Engineer: This site sets an exposed strand edge, whose backbone can accept a partner, beside nonpolar side chains and a scattering of both charges. How does a binder satisfy all that on a 1-acyl-sn-glycerol-3-phosphate acyltransferase from Yoonia litorea?

The target sequence is: MGAVSETAKGAYASALCLAGFPWLAYRMARHADGCAPARQMMADHARRFLDRCDVAIEMEGQPLPKGFGCVVSYNEPSFIDVAAFAAVMWPYVDRAAAAEFYGYFPFAKEALANAQIGLVTRGKRAGTDGLLTEMVSHARSGARIAWGGEGRIAGFDGIGHYKIGGSLLAIRAQVPVVPVAFYGGHQVMPFRTIRARPGTVRILFGDPIQTEGLSESDARALADRVKAVMVEMYAGLKARAGQF

The starting 94-residue minibinder is: ADAYVENGYVYINFDSGITLPIPASFFDSNEDPSDVTNKDPNTVDFETRGNRYRVTIRNGGDDFDIYRSRRRDRDRDDDFRRFYRFRRFRRYRR

Here is the predicted structure of the unmutated complex.
């Protein structure tokens, strides 16, 4: 398949994905009877997009069972990897945090709330404190909280700067951090292109990183440690995926 | 062989005696499977919401692949493409 047909396929899949967001948000907000149906609507939408791009998903490792309170710390290399999250991660996540900009569309705030996805308000201490406090309470009660370590789509082949929000959450709740590495979206849709190629997004659940004995002053050190683990996991997935 | 949806999971009963719970979101459907057929003791084909799927298990169900027919308006099982694979790490001796 040449570059022109890959671009046509990628443009078609992306256009359908984007054009469908208003209807998806509306259905999640008004027609979903609870969290599970709302998440199913999201997963179905993401799956259709991935299928149009000929994406397979491989998951490895030991996801933590329901009731094992933790922070699920994940990376976001590309939009394809974010779509893979939406397609397959909900069985392993009780609550999630997402960037504020996801709430700018009509019905989006209600839609995300119905899926138990909280919005992180950037640049506001009170906004961040409110969501983080809520998630600490849920984590203490056994919830598995998904919190993107980078806080944004990285847009390159690697792990970006890790923010402290997820680490602070884990420390305050005194729950482990479970690193989950995503790799492969850029092989499907290369960075800064809209080309779509058949490919695989690989997801690896790592060993929990304990937070016992840590205080809030350790949040940066923990975030750096989680990033170092993620870098090693990402390198492992990259080596498994191909010749370099 | 049969399969059904309960509590957000698709339960697949293989002729090998293994019951595999798979999150329903993996099948783009919350409808009960139909046309459930064992192709062999560890492989089940079924249809849900107009899509055809094949699920193959290994290692007692710890590892599985999900295939989807990409040419669903044709009666050709050889059009199946894998879109999902799960591997569970084995428990280690201590």
């Amino acid at each position: 398949m040449g570059a022109v047909s890959e671009t046509a396929k990628g443009a078609y899949a992306s256009a359908l994905c984007l054009a469908g967001f208003p209807w998806l948000a509306y259905r999640m907000a008004r027609h979903a009877d609870g969290c599970a149906p709302a998440r199913q609507m999201m997963a179905d939408h993401a799956r259709r997009f991935l299928d149009r791009c000929d994406v397979a998903i491989e998951m490895e490792g030991q996801p933590l069972p329901k009731g094992f309170g933790c922070v699920v710390s994940y990376n976001e290399p590309s939009f394809i990897d974010v779509a893979a999250f939406a397609a397959v991660m909900w069985p392993y996540v009780d609550r999630a945090a997402a960037a504020e900009f996801y709430g700018y569309f009509p019905f989006a705030k209600e839609a995300l709330a119905n899926a138990q996805i909280g919005l992180v308000t950037r640049g506001k201490r009170a906004g961040t404190d409110g969501l983080l406090t809520e998630m600490v309470s849920h984590a203490r009660s056994g919830a598995r909280i998904a919190w993107g370590g980078e806080g944004r789509i990285a847009g390159f082949d690697g792990i970006g700067h890790y923010k402290i929000g997820g680490s602070l959450l884990a420390i305050r709740a005194q729950v482990p951090v479970v690193p989950v590495a995503f790799y492969g979206g850029h092989q499907v849709m290369p960075f800064r292109t809209i080309r779509a190629r058949p490919g695989t997004v690989r997801i690896l659940f790592g060993d929990p990183i304990q937070t016992e004995g840590l205080s809030e002053s350790d949040a940066r050190a923990l975030a750096d440690r989680v990033k170092a683990v993620m870098v090693e996991m990402y390198a492992g997935l990259k080596a498994r995926a191909g010749q370099f | 062989a049969d399969a059904y949806v309960e509590n957000g999971y698709v339960y697949i009963n293989f002729d090998s005696g293994i019951t595999l719970p798979i999150p329903a979101s993996f099948f783009d459907s919350n409808e009960d499977p139909s046309d459930v057929t064992n192709k062999d003791p560890n492989t089940v084909d079924f249809e849900t919401r107009g899509n055809r799927y094949r699920v193959t298990i290994r290692n007692g169900g710890d590892d599985f692949d999900i295939y989807r027919s990409r040419r669903r308006d044709r009666d050709r099982d050889d059009d199946f493409r894998r879109f999902y694979r799960f591997r569970r790490f084995r428990r280690y001796r201590r």

Analyst: Every structure and binding outcome here comes from computation, not measurement. In the starting design, the binder strand running through F83, Y84, R85, F86 and R87 makes backbone hydrogen bonds to target I57, M59 and G61. Nearby, binder P23, S25, F26 and D28 meet the target's helices and its P91 loop. Each step tests a substitution in the best design so far, which we call the reference.

Engineer: Start with D28N. Is predicted binding stronger or weaker?

Analyst: Weaker, in the prediction. Binder D28 lies in a loop against target D44, putting like charges together. Asparagine removes the charge at a similar size, which sounds helpful, yet the variant has no reliable placement on the target. The contacts do not explain why.

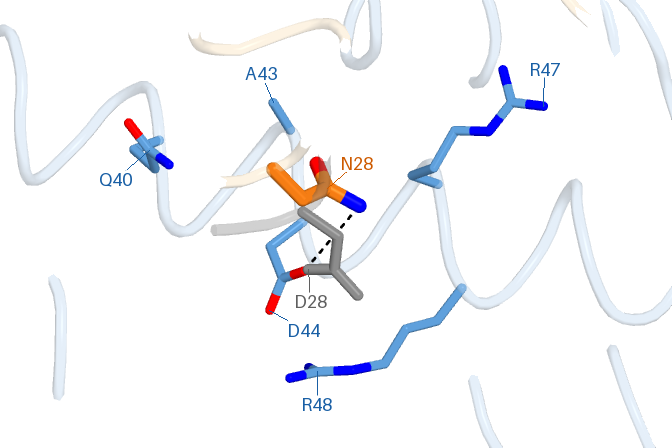
Binder D28N near target Q40, D44 and R47, with the old side chain gray, the new one orange and target residues blue. In every panel, a dashed line is a polar contact in that particular model; some don't hold up in repeat predictions, and the text doesn't count them.

Engineer: What is your estimate for N51R: does it strengthen, weaken or preserve binding?

Analyst: It preserves binding, by this estimate. Neither side chain at this binder strand position keeps a contact with the target, so the added charge has no evident partner. Binder Y84 loses its contact with target M59 at no apparent cost. The reference stays.

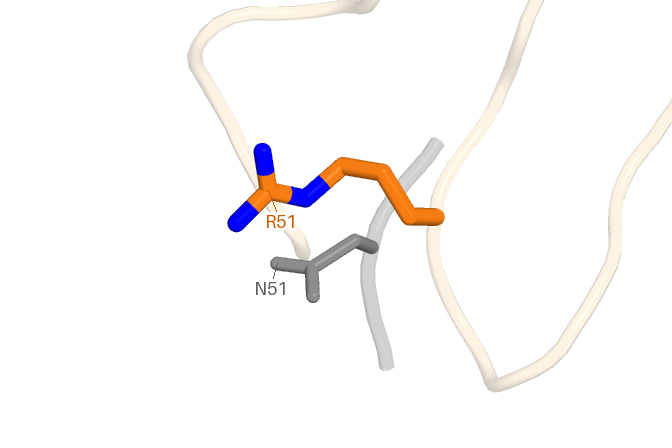
Binder N51R, with no target residue close enough to draw.

Engineer: Does R49E leave the binder better or worse than the reference?

Analyst: Neither; predicted binding looks about equal. Binder R49, in a loop, sits near the positive target R48. Glutamate ends that repulsion but finds no lasting partner, while binder R68 comes near target R47. One like-charge pairing may simply replace another, and R49 is retained.

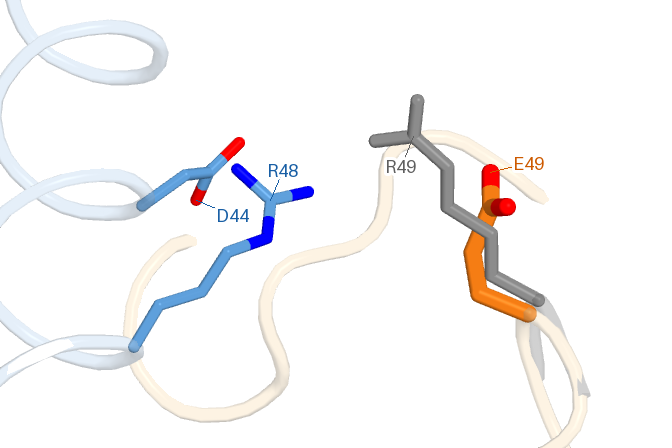
Binder R49E with target D44 and R48.

Engineer: Predict how F86I affects complex formation.

Analyst: Complex formation is predicted to be disfavored. Binder F86 belongs to the pairing strand and rests against target M59. With isoleucine, the binder's position becomes uncertain. Methionine sits well against aromatic rings, and I infer that a shorter, branched side chain cannot supply the same surface.

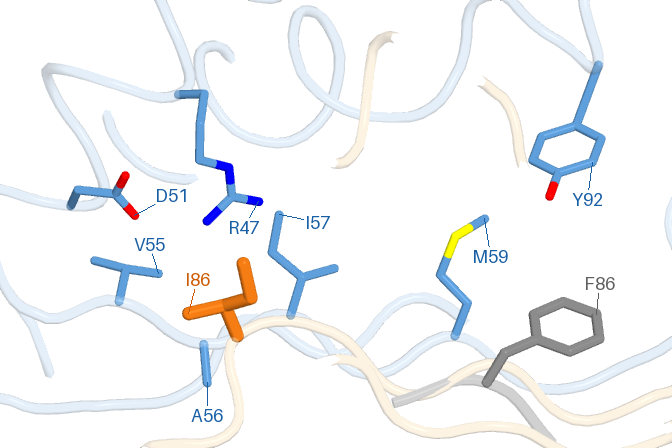
Binder F86I, laid onto the earlier design's pose, with target residues including I57, M59 and Y92.

Engineer: Does Y84H lose or gain affinity?

Analyst: It is predicted to lose affinity. Binder Y84, on the same face of that strand, covers target I57, M59 and V88, all nonpolar. The histidine variant has no dependable binding arrangement. Its smaller, more polar ring probably covers this patch poorly.

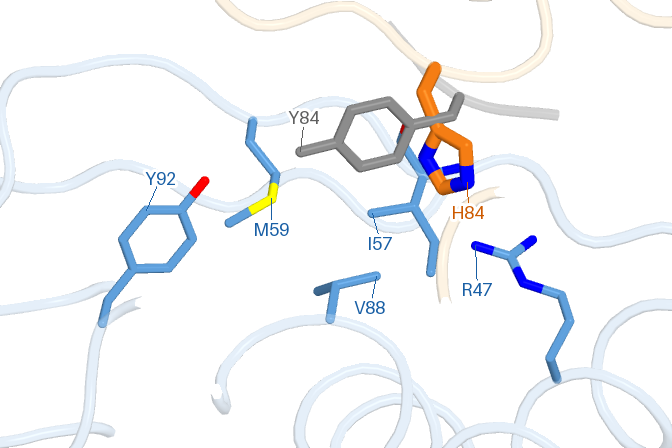
Binder Y84H with target I57, M59, V88 and Y92.

Engineer: Stronger or weaker for F83L?

Analyst: Much stronger, as modeled, and it becomes the reference. Binder F83 leans on target R47 while its backbone hydrogen-bonds to target I57. Leucine keeps the backbone pairing and gives up the R47 contact. Elsewhere, binder F26 reaches target M59, which binder Y84 no longer touches, and binder R88 forms a salt bridge with target E60. The smaller side chain may let the whole interface settle differently.

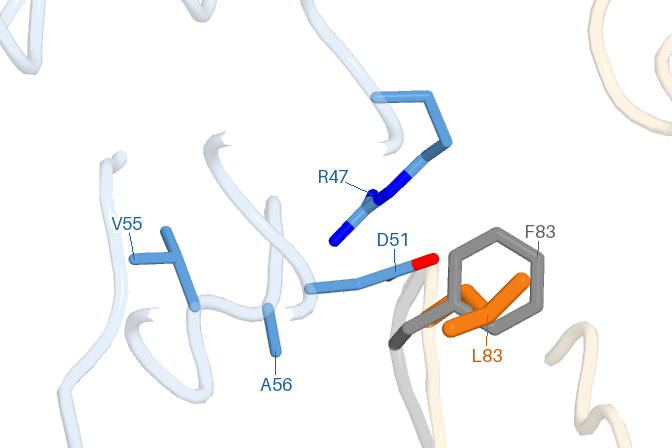
Binder F83L with target R47, D51, V55 and A56.

Engineer: By your estimate, does F86R strengthen, weaken or preserve binding?

Analyst: It greatly weakens binding, by this estimate. The ring against target M59 gives way to a flexible, charged side chain, and no trustworthy docking emerges. Arginine has length and isoleucine has nonpolar character, but neither appears to replace the aromatic face.

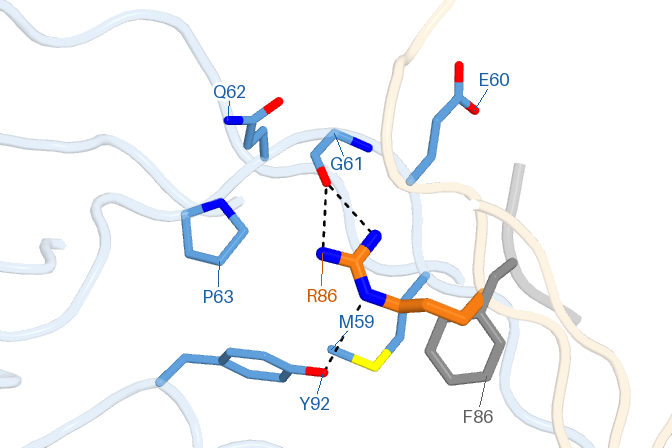
Binder F86R with target M59, E60, P63 and Y92.

Engineer: Is F89Y better or worse than the reference?

Analyst: Neither; the prediction is about level. In this reference, binder F89 extends from the loop after the strand to target M59, E60, P63, Y92 and F205. Tyrosine only grazes target E60 and Q62. Binder R88 trades target E60 for Q62, and binder F26 leaves target M59. Meanwhile binder R90 contacts target L204 and forms a salt bridge with D207. That rearrangement may offset the losses. F89 stays.

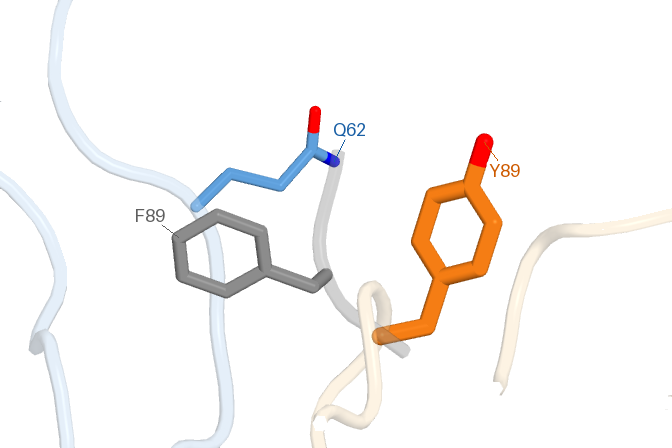
Binder F89Y near target Q62, with the old binder laid onto the new pose.

Engineer: What does F26Y do to complex formation?

Analyst: It is predicted to leave it essentially unaffected. Binder F26 reaches from its loop to target M59 and V88. Tyrosine keeps the V88 contact, drops M59, and hydrogen-bonds to the target's V88 backbone and Y92. Those bonds may only repay the cost of taking a hydroxyl out of water. The reference is unchanged.

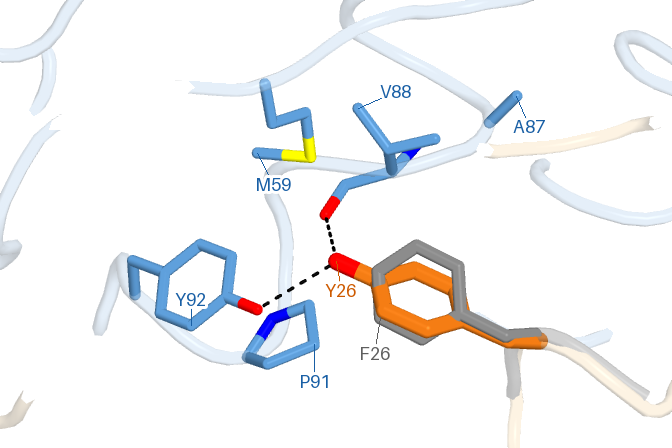
Binder F26Y with target M59, V88, P91 and Y92.

Engineer: Does Y92F, on the binder, gain or lose affinity?

Analyst: Neither gain nor loss is expected. This tyrosine, near the binder's end, touches target P65. Phenylalanine holds no persistent contact, and binder R88 stops resting against target E60. These peripheral contacts seem to contribute little. The tyrosine remains.

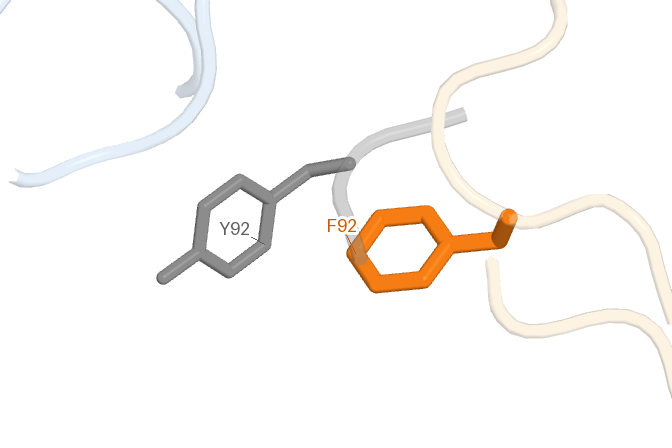
Binder Y92F, with the old binder laid onto the new pose and no target residue close enough to draw.

Engineer: Which word fits Y84N, stronger or weaker?

Analyst: Weaker, and the predicted drop is large. Binder Y84 now covers target I57 and V88, and with asparagine the complex cannot be modeled with confidence. As with histidine, a smaller polar side chain seems a poor match for this nonpolar surface.

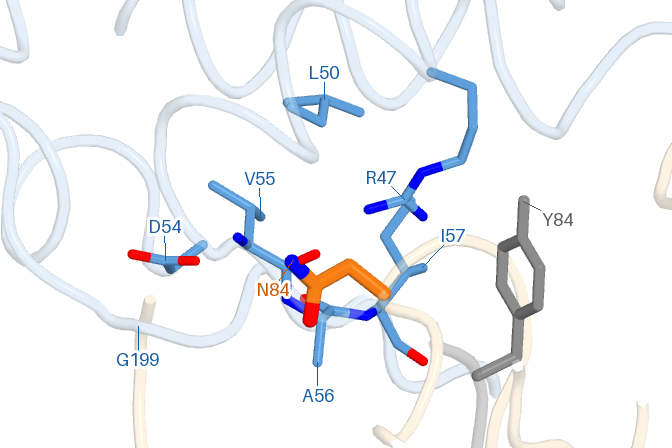
Binder Y84N, laid onto the earlier design's pose, with target residues including R47, L50 and I57.

Engineer: And your estimate of what P23M does to binding?

Analyst: It weakens binding, by this estimate. Binder P23, on another strand, sits against target P91, and methionine does too, so the contacts leave the loss unexplained. Proline's compact shape or its restraint on the backbone could matter.

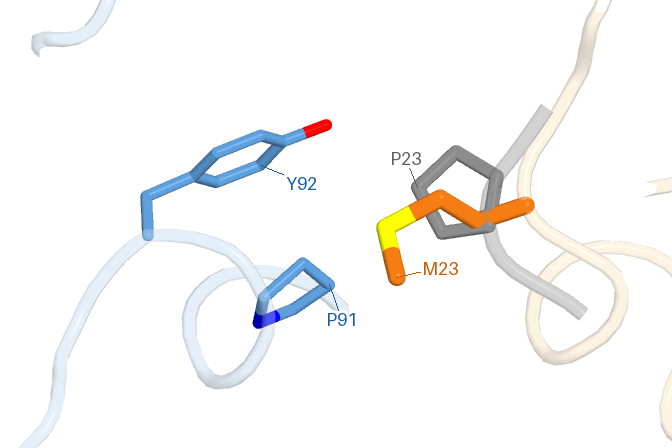
Binder P23M with target P91 and Y92.

Engineer: Does S25I bind better or worse than the reference?

Analyst: Better, according to the prediction, so it is carried forward. In the reference, loop residue S25 of the binder only brushes target Q40 and P91. Isoleucine nestles against target A43, W90 and P91. A larger hydrocarbon side chain plausibly buries surface that serine leaves open.

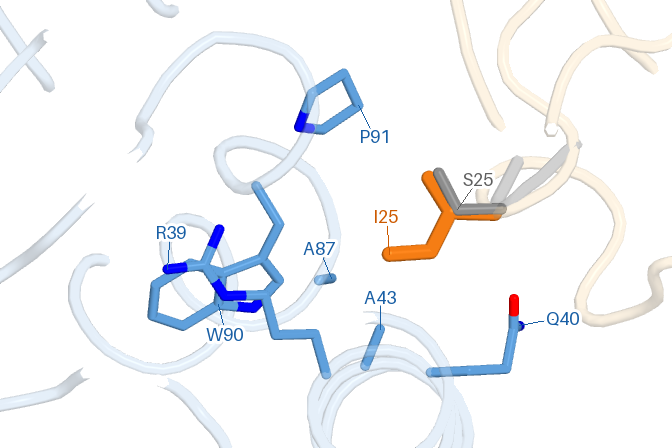
Binder S25I with target Q40, A43, W90 and P91.

Engineer: Predict the effect of F89S on complex formation.

Analyst: It is predicted to be about unaffected. Serine gives up the ring's contacts with target M59, E60, P63, Y92 and F205. Binder F26 also leaves target M59, and binder R88 swaps its salt bridge with target E60 for a backbone hydrogen bond to Q62. F89 is kept, but its broad contact is apparently dispensable, perhaps because this loop can rearrange.

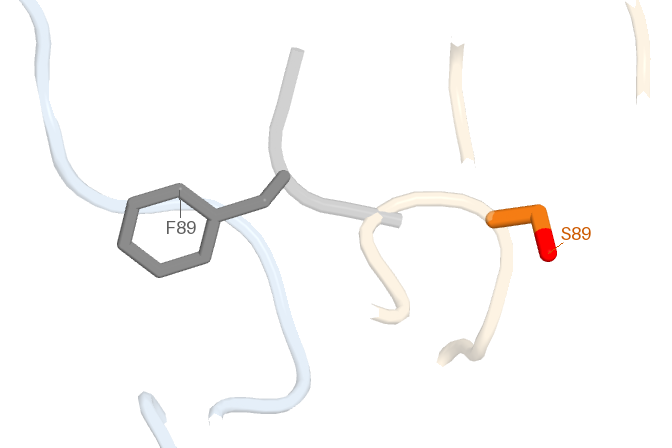
Binder F89S, with the old binder laid onto the new pose and no target residue close enough to draw.

Engineer: Does L83F gain or lose affinity against the current reference?

Analyst: It loses predicted affinity. Both residues keep the backbone pairing with target I57. With phenylalanine restored, binder F26 loses target M59, while target R47 gains a backbone hydrogen bond with binder I25 and a salt bridge with binder D28. Those additions do not rescue it. Leucine is preferred in both backgrounds, suggesting that the ring's bulk hinders seating, and L83 stays.

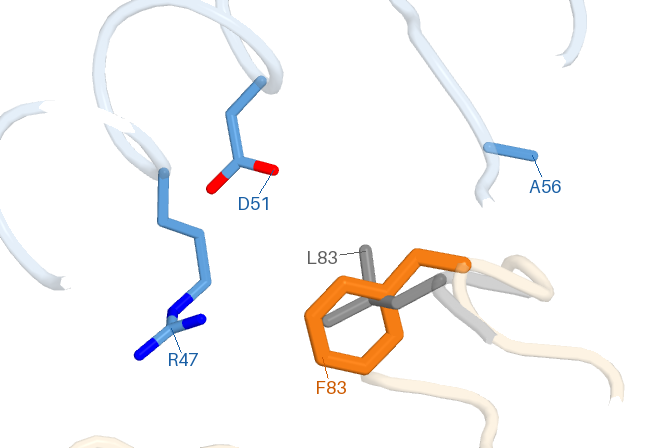
Binder L83F with target R47, D51 and A56.

Engineer: Is binding with F26Q stronger or weaker?

Analyst: It is computed to be weaker. Binder F26 lies against target M59 and V88, whereas glutamine scarcely reaches V88. A salt bridge that binder R49 makes with target D44 in this reference also disappears. Since tyrosine is tolerated, the important feature is probably a ring against V88.

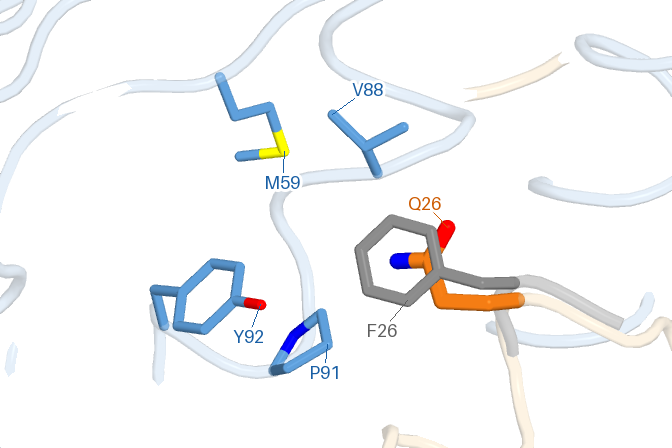
Binder F26Q with target M59, V88, P91 and Y92.

Engineer: Would you estimate that D28G strengthens, weakens or preserves binding?

Analyst: It strengthens binding, by this estimate, and becomes the reference. Glycine removes the carboxylate pressed against target D44 and only skims target Q40 and D44. Binder R87 gains a salt bridge with target E58, although binder F26 loses target M59 and binder R49 loses its bridge to target D44. Charge relief cannot be the whole reason, because asparagine fares worse than aspartate in the starting design. Extra room or backbone freedom may be what helps.

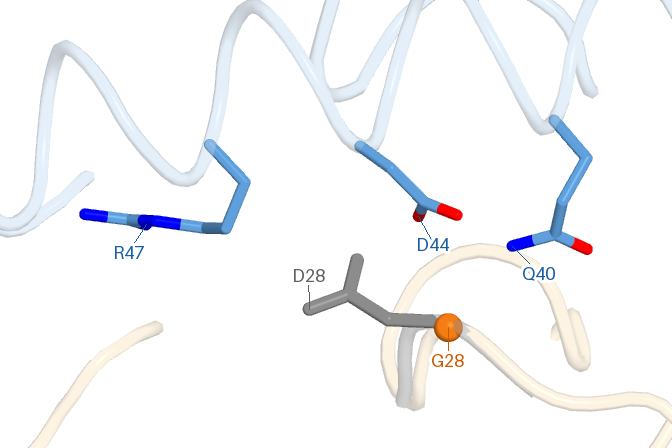
Binder D28G with target Q40, D44 and R47.

Engineer: Which design comes out best overall?

Analyst: The one combining S25I, D28G and F83L. It is predicted to bind far better than the starting design, with a confidently modeled interface.

Its sequence is: ADAYVENGYVYINFDSGITLPIPAIFFGSNEDPSDVTNKDPNTVDFETRGNRYRVTIRNGGDDFDIYRSRRRDRDRDDDFRRLYRFRRFRRYRR

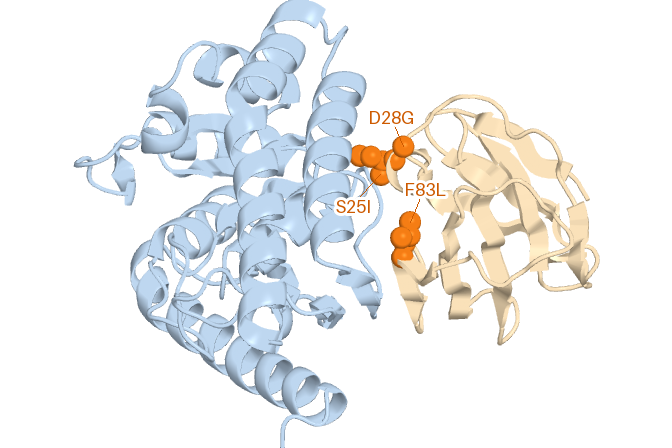
The whole final complex, with the target pale blue, the binder pale orange and side chains that differ from the start as orange spheres.

Engineer: So what does this target want from a binder?

Analyst: The predictions favor a strand whose backbone pairs with target I57, M59 and G61 through binder positions 83, 85 and 87. On that strand they favor leucine over phenylalanine at 83, tyrosine at 84 against target I57 and V88, and phenylalanine at 86 against target M59. Alongside it, they favor binder proline at 23, isoleucine at 25 against target A43, W90 and P91, an aromatic ring at 26 against target V88, and glycine at 28 near target D44.

Binder R68, R81, R87 and R88 form modeled salt bridges with target D51, D54, E58 and E60 respectively, though their individual value is untested. Binder positions 49, 51, 89 and 92 tolerate the changes tried. The predictions argue against smaller polar residues at binder 84, nonaromatic replacements at 26 and 86, methionine at 23 and asparagine at 28.